Mutating a minibinder against a Mutator family transposase

The starting design is a 65-residue minibinder, and its target is a Mutator family transposase from Lactobacillales, possibly a single domain of that protein.

Starting design: EERFEILYLLSDGRVPIIRMTDDEIGLYLQDPDGEEKELLRIDIDEDYSEYYSEISSLFSEIIEQ

Target: MPQENNASWSTLLDKLQNQGIQQVSLVVTDGFKGLEQIISQAYPLAKQQCCLIHISRNLASKVKRADRAVILGQFKMIYRAENLEMAVQALEDFLAEWKLKYRKVMESLEKTDNLLTFYQFPYQIWHSMYSTNLIESLNKEIKH

Modelled complex:
Amino acid sequence: MPQENNASWSTLLDKLQNQGIQQVSLVVTDGFKGLEQIISQAYPLAKQQCCLIHISRNLASKVKRADRAVILGQFKMIYRAENLEMAVQALEDFLAEWKLKYRKVMESLEKTDNLLTFYQFPYQIWHSMYSTNLIESLNKEIKH
Amino acid sequence: EERFEILYLLSDGRVPIIRMTDDEIGLYLQDPDGEEKELLRIDIDEDYSEYYSEISSLFSEIIEQ
Repeated sequence: MPQENNASWSTLLDKLQNQGIQQVSLVVTDGFKGLEQIISQAYPLAKQQCCLIHISRNLASKVKRADRAVILGQFKMIYRAENLEMAVQALEDFLAEWKLKYRKVMESLEKTDNLLTFYQFPYQIWHSMYSTNLIESLNKEIKH
Repeated sequence: EERFEILYLLSDGRVPIIRMTDDEIGLYLQDPDGEEKELLRIDIDEDYSEYYSEISSLFSEIIEQ
């Protein structure tokens, strides 16, 4: 469903708006091209956040098995930082450490918009970005 | 598992959240301390969109109250 096409997502957003959902603070998505524009048209005042589960799975799928646990652990430190400033520093350190070994992957991550948007919100929102269910899902995938 | 979320930050610190995956759509309410309670969850195993009406209505009620 989420990866079907732009028409499906436009239809979903139209239905939500028609049913009265007009006030939205943050939208979390997989970040595929075209979806950001559809969301901005439907909810121009909402901020957008890339799904950390999706990004973590993408990282895991593109690195060697021997590096996965370390890379995912270091990525976790970025989204579990104390504040945005520390998260930005952790991201820069992460990119610098792995860019020589995984150049394309790290360049793609560096260019990802809306990676750390949730830090602009009160701390209570952060739980939705890295809940226990997210951690458990990633752990199951790594063990395989 | 793809994830789509819509949330709204209420002035009293509560956060209603609509969360959708490939298999389900749900409405959750996060309290100011970060604890999240499931208010409604519907498994998506058929190709029709009626699920969204019930969840959207409850989401709107929480925001308006």

The binder's first strand pairs, backbone to backbone, with the target strand running from S25 to V28. Along it, binder F4, I6 and L7 meet hydrophobic target side chains. The binder helix lies against target L12, K15, Q19 and I21, while binder V15 and Q30 reach target I125 and Q124. Every structure and outcome here reflects how a prediction model sees the interface, and none is a laboratory measurement. Each candidate is made from the best design so far, called the reference, and compared with it.

1. E2→H changes a loop residue just before the first strand, where the glutamate rests against the like-charged target D30. Predicted binding is stronger, and the candidate becomes the reference. The histidine hydrogen-bonds to D30, and binder I63 picks up target Q23. Replacing a repulsion with a polar partner is the likely benefit.

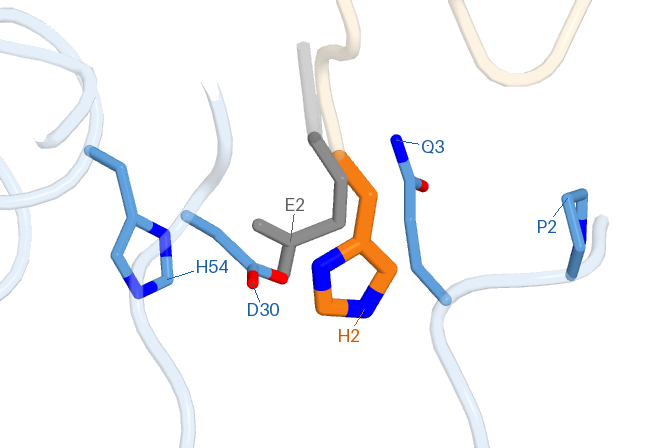
E2→H, with the old side chain in gray, the new one in orange, and target P2, Q3, D30 and H54 in blue. Dashes in these pictures mark polar contacts in a single prediction; a bond that most other predictions lack is treated as absent in the text.

2. L7→V alters a first-strand residue that shares backbone hydrogen bonds with target S25 and L26 and leans on L26. The candidate comes out far behind in the prediction and is dropped. No reliable bound arrangement emerges. Valine generally suits strands, so the trouble may be its shorter reach toward the target.

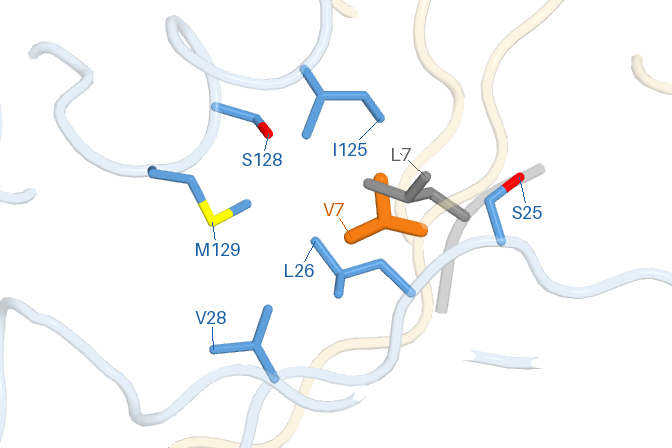
L7→V among target S25, L26, V28, I125, S128 and M129.

3. H2→R replaces the histidine that hydrogen-bonds to target D30. Predicted affinity is essentially unchanged, so H2 stays. The arginine forms salt bridges with target E4 and D30, bonds to the backbone of target P2 and touches target M1. Since these additions bring no gain, removing the original negative charge may be what matters most here.

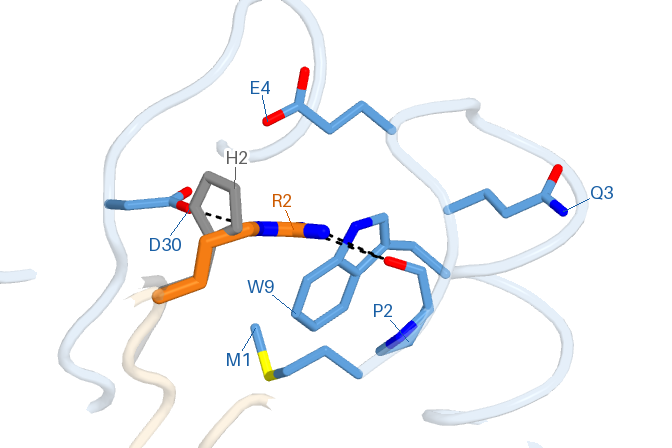
H2→R beside target M1, P2, E4, W9 and D30.

4. S56→V falls in the binder helix, where the serine sits against target Q19 and I21. The mutation is computed to be favorable and is carried forward. Valine meets target K15, L16 and Q19, and the binder shifts: its F4 reaches target L35 and I39, and its I6 reaches target L12, while hydrogen bonds from binder Y8 and S60 disappear. A nonpolar side chain probably suits this partly hydrophobic surface and helps seat the strand.

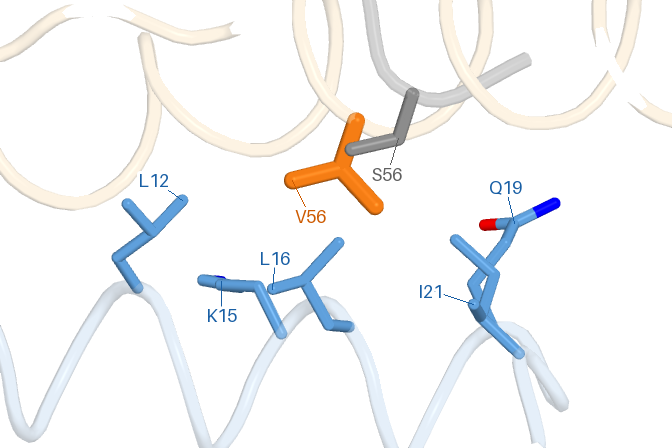
S56→V facing target L12, K15, L16, Q19 and I21.

5. I6→F puts a ring on the first strand, where isoleucine contacts target L12, L16, V24 and V27. Predicted affinity decreases, and I6 is retained. The phenylalanine extends to target L13, I21 and Y43 but leaves L12, and binder F4, I18 and M20 lose target L35, L12 and S8, respectively. The extra bulk seems to disturb neighboring packing.

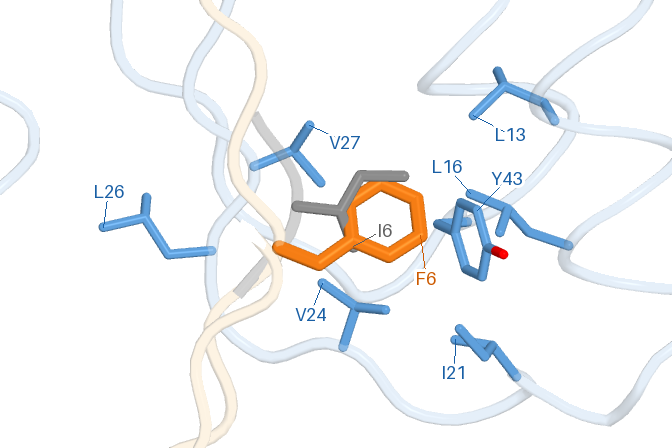
I6→F with target L13, L16, I21, V24, V27 and Y43.

6. I6→K places a long, charged side chain at the same site, facing target L12, L16, V24 and V27. This candidate is far inferior by the score and is discarded. The prediction cannot place the binder with any certainty. A plausible cause is the cost of burying a charge among nonpolar residues with nothing to neutralize it.

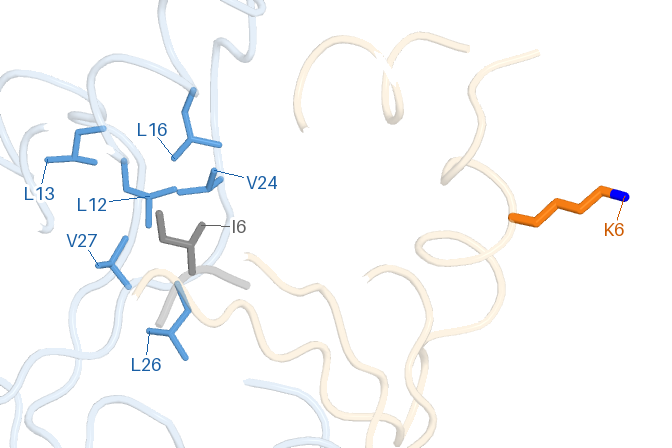
I6→K laid onto the reference pose, near target L12, L13, L16, V24 and V27.

7. P32→S changes a loop proline that only grazes target Q124. The prediction is about level, and the reference stands. Serine is just as marginal a partner for Q124, although binder V15 gains contact with target I125. This position appears to lie at the fringe of the interface.

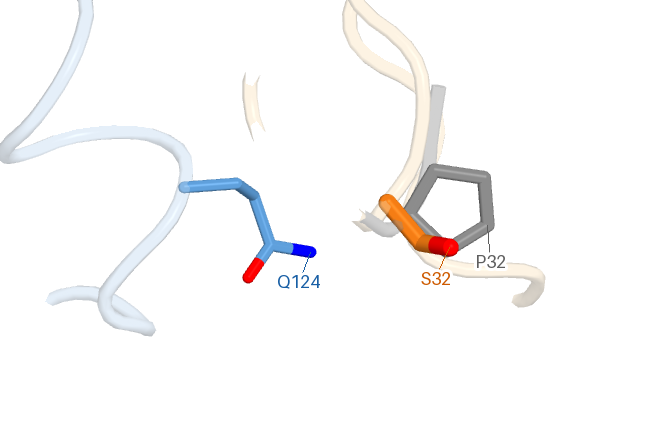
P32→S next to target Q124.

8. D22→H + F59→I combines a loop residue that skims target N5 with a helix residue resting on target L16 and I21. Predicted binding is much weaker, and neither mutation is kept. The histidine only brushes target Q3, and the isoleucine holds I21 but loses L16. Binder I6 and I18 also leave target L12. Poorer hydrophobic packing is a reasonable suspect, but the effects of the mutations cannot be separated.

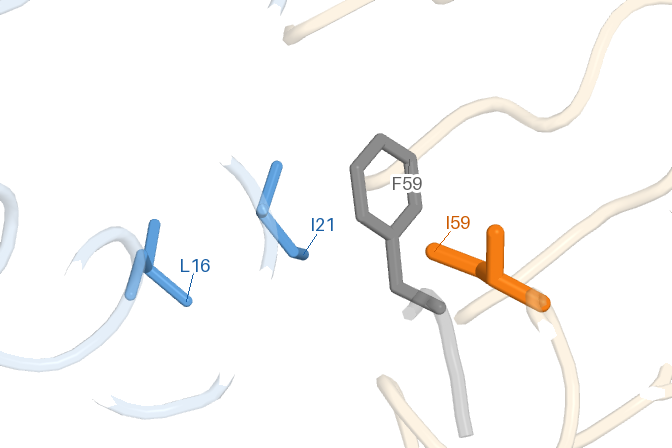
F59→I against target L16 and I21.

9. Q30→N shortens a third-strand side chain that hydrogen-bonds to the backbone of target Q124 and lies against target I125. The mutation is computed to be unfavorable, so glutamine remains. Asparagine makes only glancing contact with target Q124, H127 and S128. It carries the same amide but, being one carbon shorter, apparently cannot bring it within bonding distance.

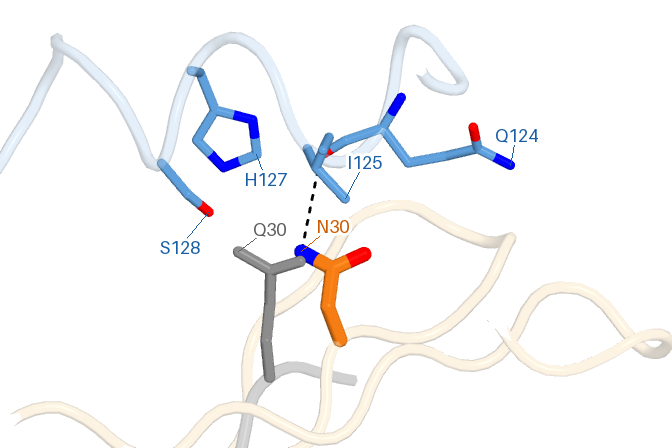
Q30→N near target Q124, I125, H127 and S128.

10. F4→L replaces the first-strand ring nestled among target W9, L12, L13, V27, T29, L35 and I39. The candidate comes out behind in the prediction and is set aside. Of that pocket, leucine retains only W9, and binder I18 loses target L12. Leucine's particular shape may fit the site poorly.

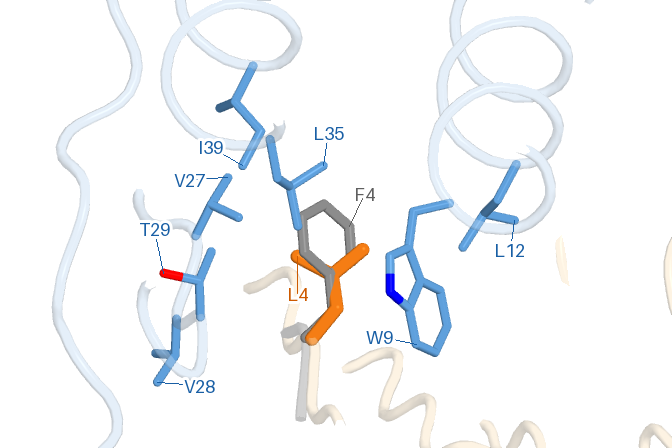
F4→L amid target W9, L12, V27, T29, L35 and I39.

11. I18→A trims a second-strand residue in contact with target L12 down to a methyl group. Predicted affinity decreases sharply, leaving the reference in place. Alanine has no persistent contact with the target, and the binder docks differently. Despite its small footprint, the isoleucine may brace the packing that sets the binder's orientation.

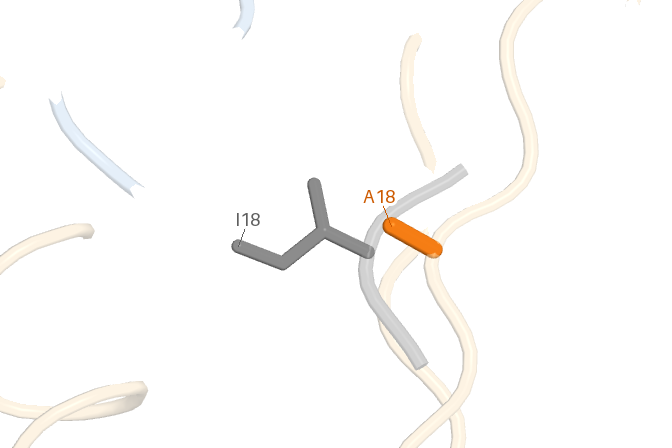
I18→A, with the old binder laid onto the new pose and no target residue near enough to draw.

12. I18→V removes just a methyl group from that same partner of target L12. The candidate is inferior by the score, and I18 stays. Valine also fails to hold the target steadily, and binder I6, M20 and Y52 lose target L12, S8 and T11, respectively. The penalty is smaller than with alanine, suggesting that it grows as the side chain shrinks.

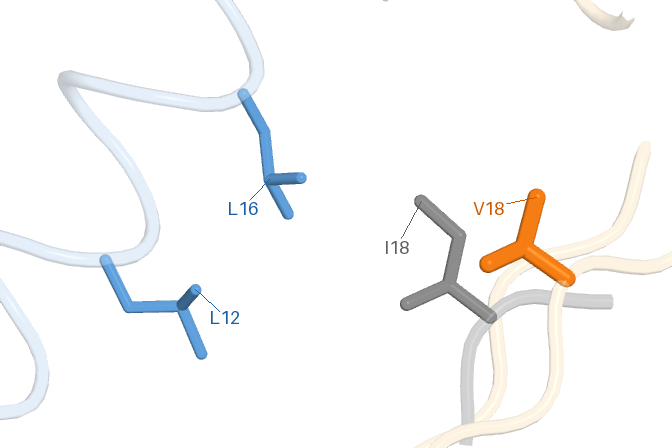
I18→V near target L12 and L16.

13. R3→M + S53→D changes both the first strand and the helix. The arginine pairs through its backbone with target D30 and touches target C51, while the serine hydrogen-bonds to target K15. The pair comes out ahead in the prediction and enters the reference. Methionine keeps the backbone bond and settles among target V28, C51, H54 and L138, and aspartate forms a salt bridge with K15. Binder L7 and L9 also gain target I125. Better nonpolar packing and charge pairing could each contribute, but neither mutation is tested alone.

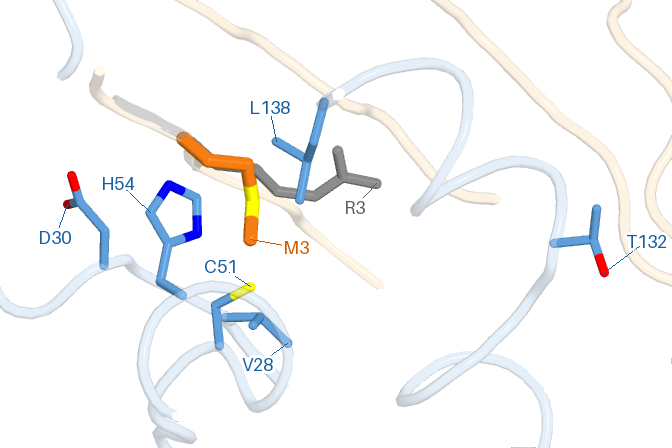
R3→M among target V28, D30, C51, H54 and L138.

14. R19→Y + F59→L alters a second-strand residue lying on target L134 and the helix ring that covers target L16 and I21. The combination is computed to be strongly unfavorable and is not adopted. Tyrosine keeps L134 and adds target S137, whereas leucine holds only I21. Binder M3 loses its backbone bond to target D30, and binder I6 loses target L16. Either mutation, or both, may be unsettling the first strand.

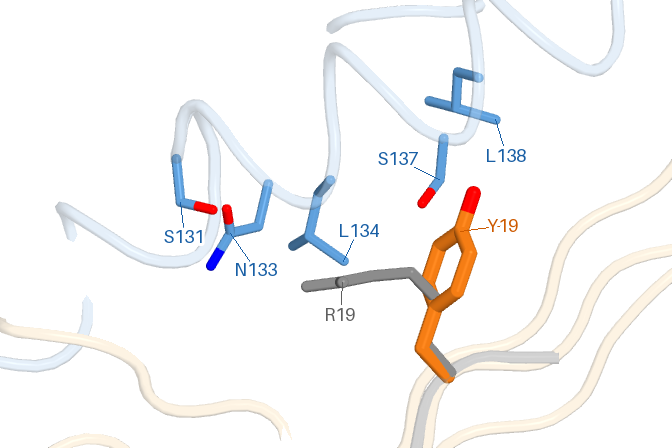
R19→Y beside target S131, N133, L134, S137 and L138.

15. F4→I + E46→K changes the ring in the pocket around target W9, V27 and L35, along with a loop residue that has no lasting target contact. Predicted binding is about the same, and the reference is retained. Isoleucine touches W9 and V27, and the lysine stays clear of the target. Binder E36 gains a hydrogen bond to target S131, while binder M3 loses its backbone bond to target D30. The contacts do not explain why this pair is tolerated when F4→L is not. Isoleucine's preference for strands, the charge reversal or the changed reference could each play a part.

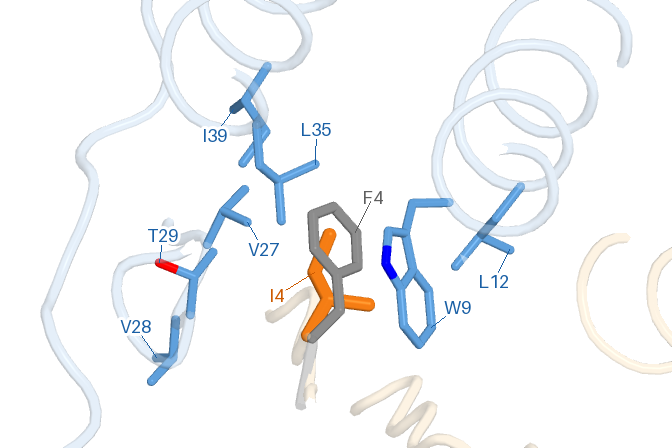
F4→I amid target W9, L12, V27, T29, L35 and I39.

16. S60→K lengthens a helix residue that sits against target Q19 and I21. The score hardly moves, so serine is kept. Lysine preserves these contacts and adds a hydrogen bond to the Q19 backbone. Contacts elsewhere are both gained and lost, and may simply cancel out.

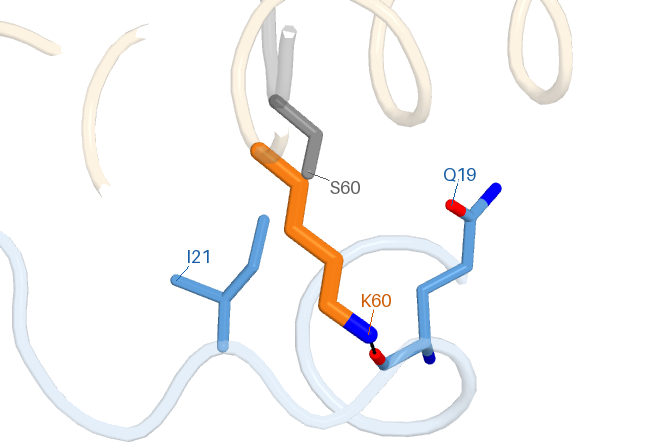
S60→K alongside target Q19 and I21.

17. F59→L, now alone, replaces the ring resting on target L16 and I21. Predicted binding is weaker, and F59 remains. Leucine again reaches only I21, and binder I6 loses target L16 as well. The ring appears to span this patch in a way that neither leucine nor isoleucine does. The drop is milder than in candidate 14, which implies that R19→Y adds a cost in that pairing.

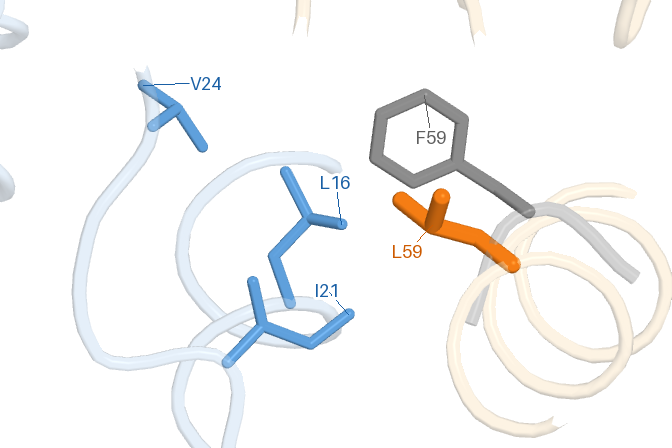
F59→L facing target L16, I21 and V24.

18. I6→F is applied to the reference carrying M3 and D53, in which the isoleucine contacts target L12, L16 and V24. The candidate is inferior by the score and is not kept. The ring retains those partners and adds target L13 and V27, but binder F4 loses target V27 and I39. As in candidate 5, a larger residue here seems to gain contacts at its neighbor's expense.

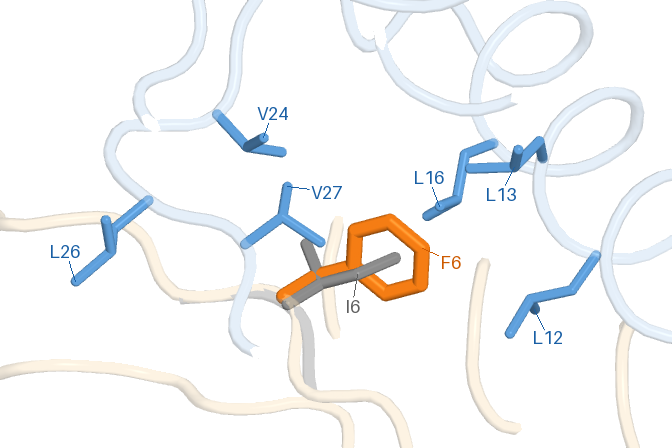
I6→F with target L12, L13, L16, V24 and V27.

The best design overall is candidate 13, which carries E2→H + R3→M + S53→D + S56→V. It comes out far ahead of the starting design in the prediction, and its interface is modelled with confidence.

Final design: EHMFEILYLLSDGRVPIIRMTDDEIGLYLQDPDGEEKELLRIDIDEDYSEYYDEIVSLFSEIIEQ

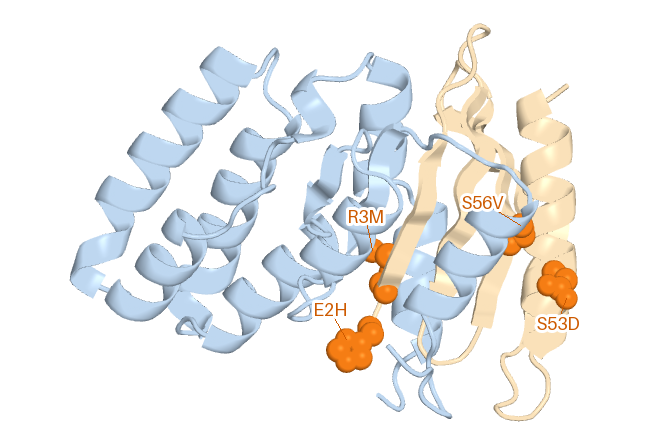
The whole final complex, with the target in pale blue, the binder in pale orange and the side chains that differ from the start as orange spheres.

Against this target, the predictions favor a binder strand that pairs with target S25 through D30 and carries hydrophobic side chains of well-matched size. Binder position 6 prefers isoleucine to a ring or a charge, and position 7 prefers leucine to the shorter valine. At position 4, phenylalanine fills the pocket by target W9 most fully, although isoleucine is tolerated alongside E46→K. Binder position 2 does better with histidine or arginine than with an acid beside target D30.

The predictions also favor covering the hydrophobic surface at target L12, L16 and I21, with a full-length isoleucine at binder position 18, valine at 56 and phenylalanine at 59. Binder M3, near target C51 and L138, and binder D53, opposite target K15, are favored as a pair. Binder position 30 benefits from glutamine's reach to the backbone of target Q124. The changes to avoid are shortening the side chains at binder positions 7, 18, 30 and 59, putting leucine at 4, and crowding or charging position 6. Extra polar contacts at the rim, such as those of binder R2 or K60, do not by themselves raise predicted affinity.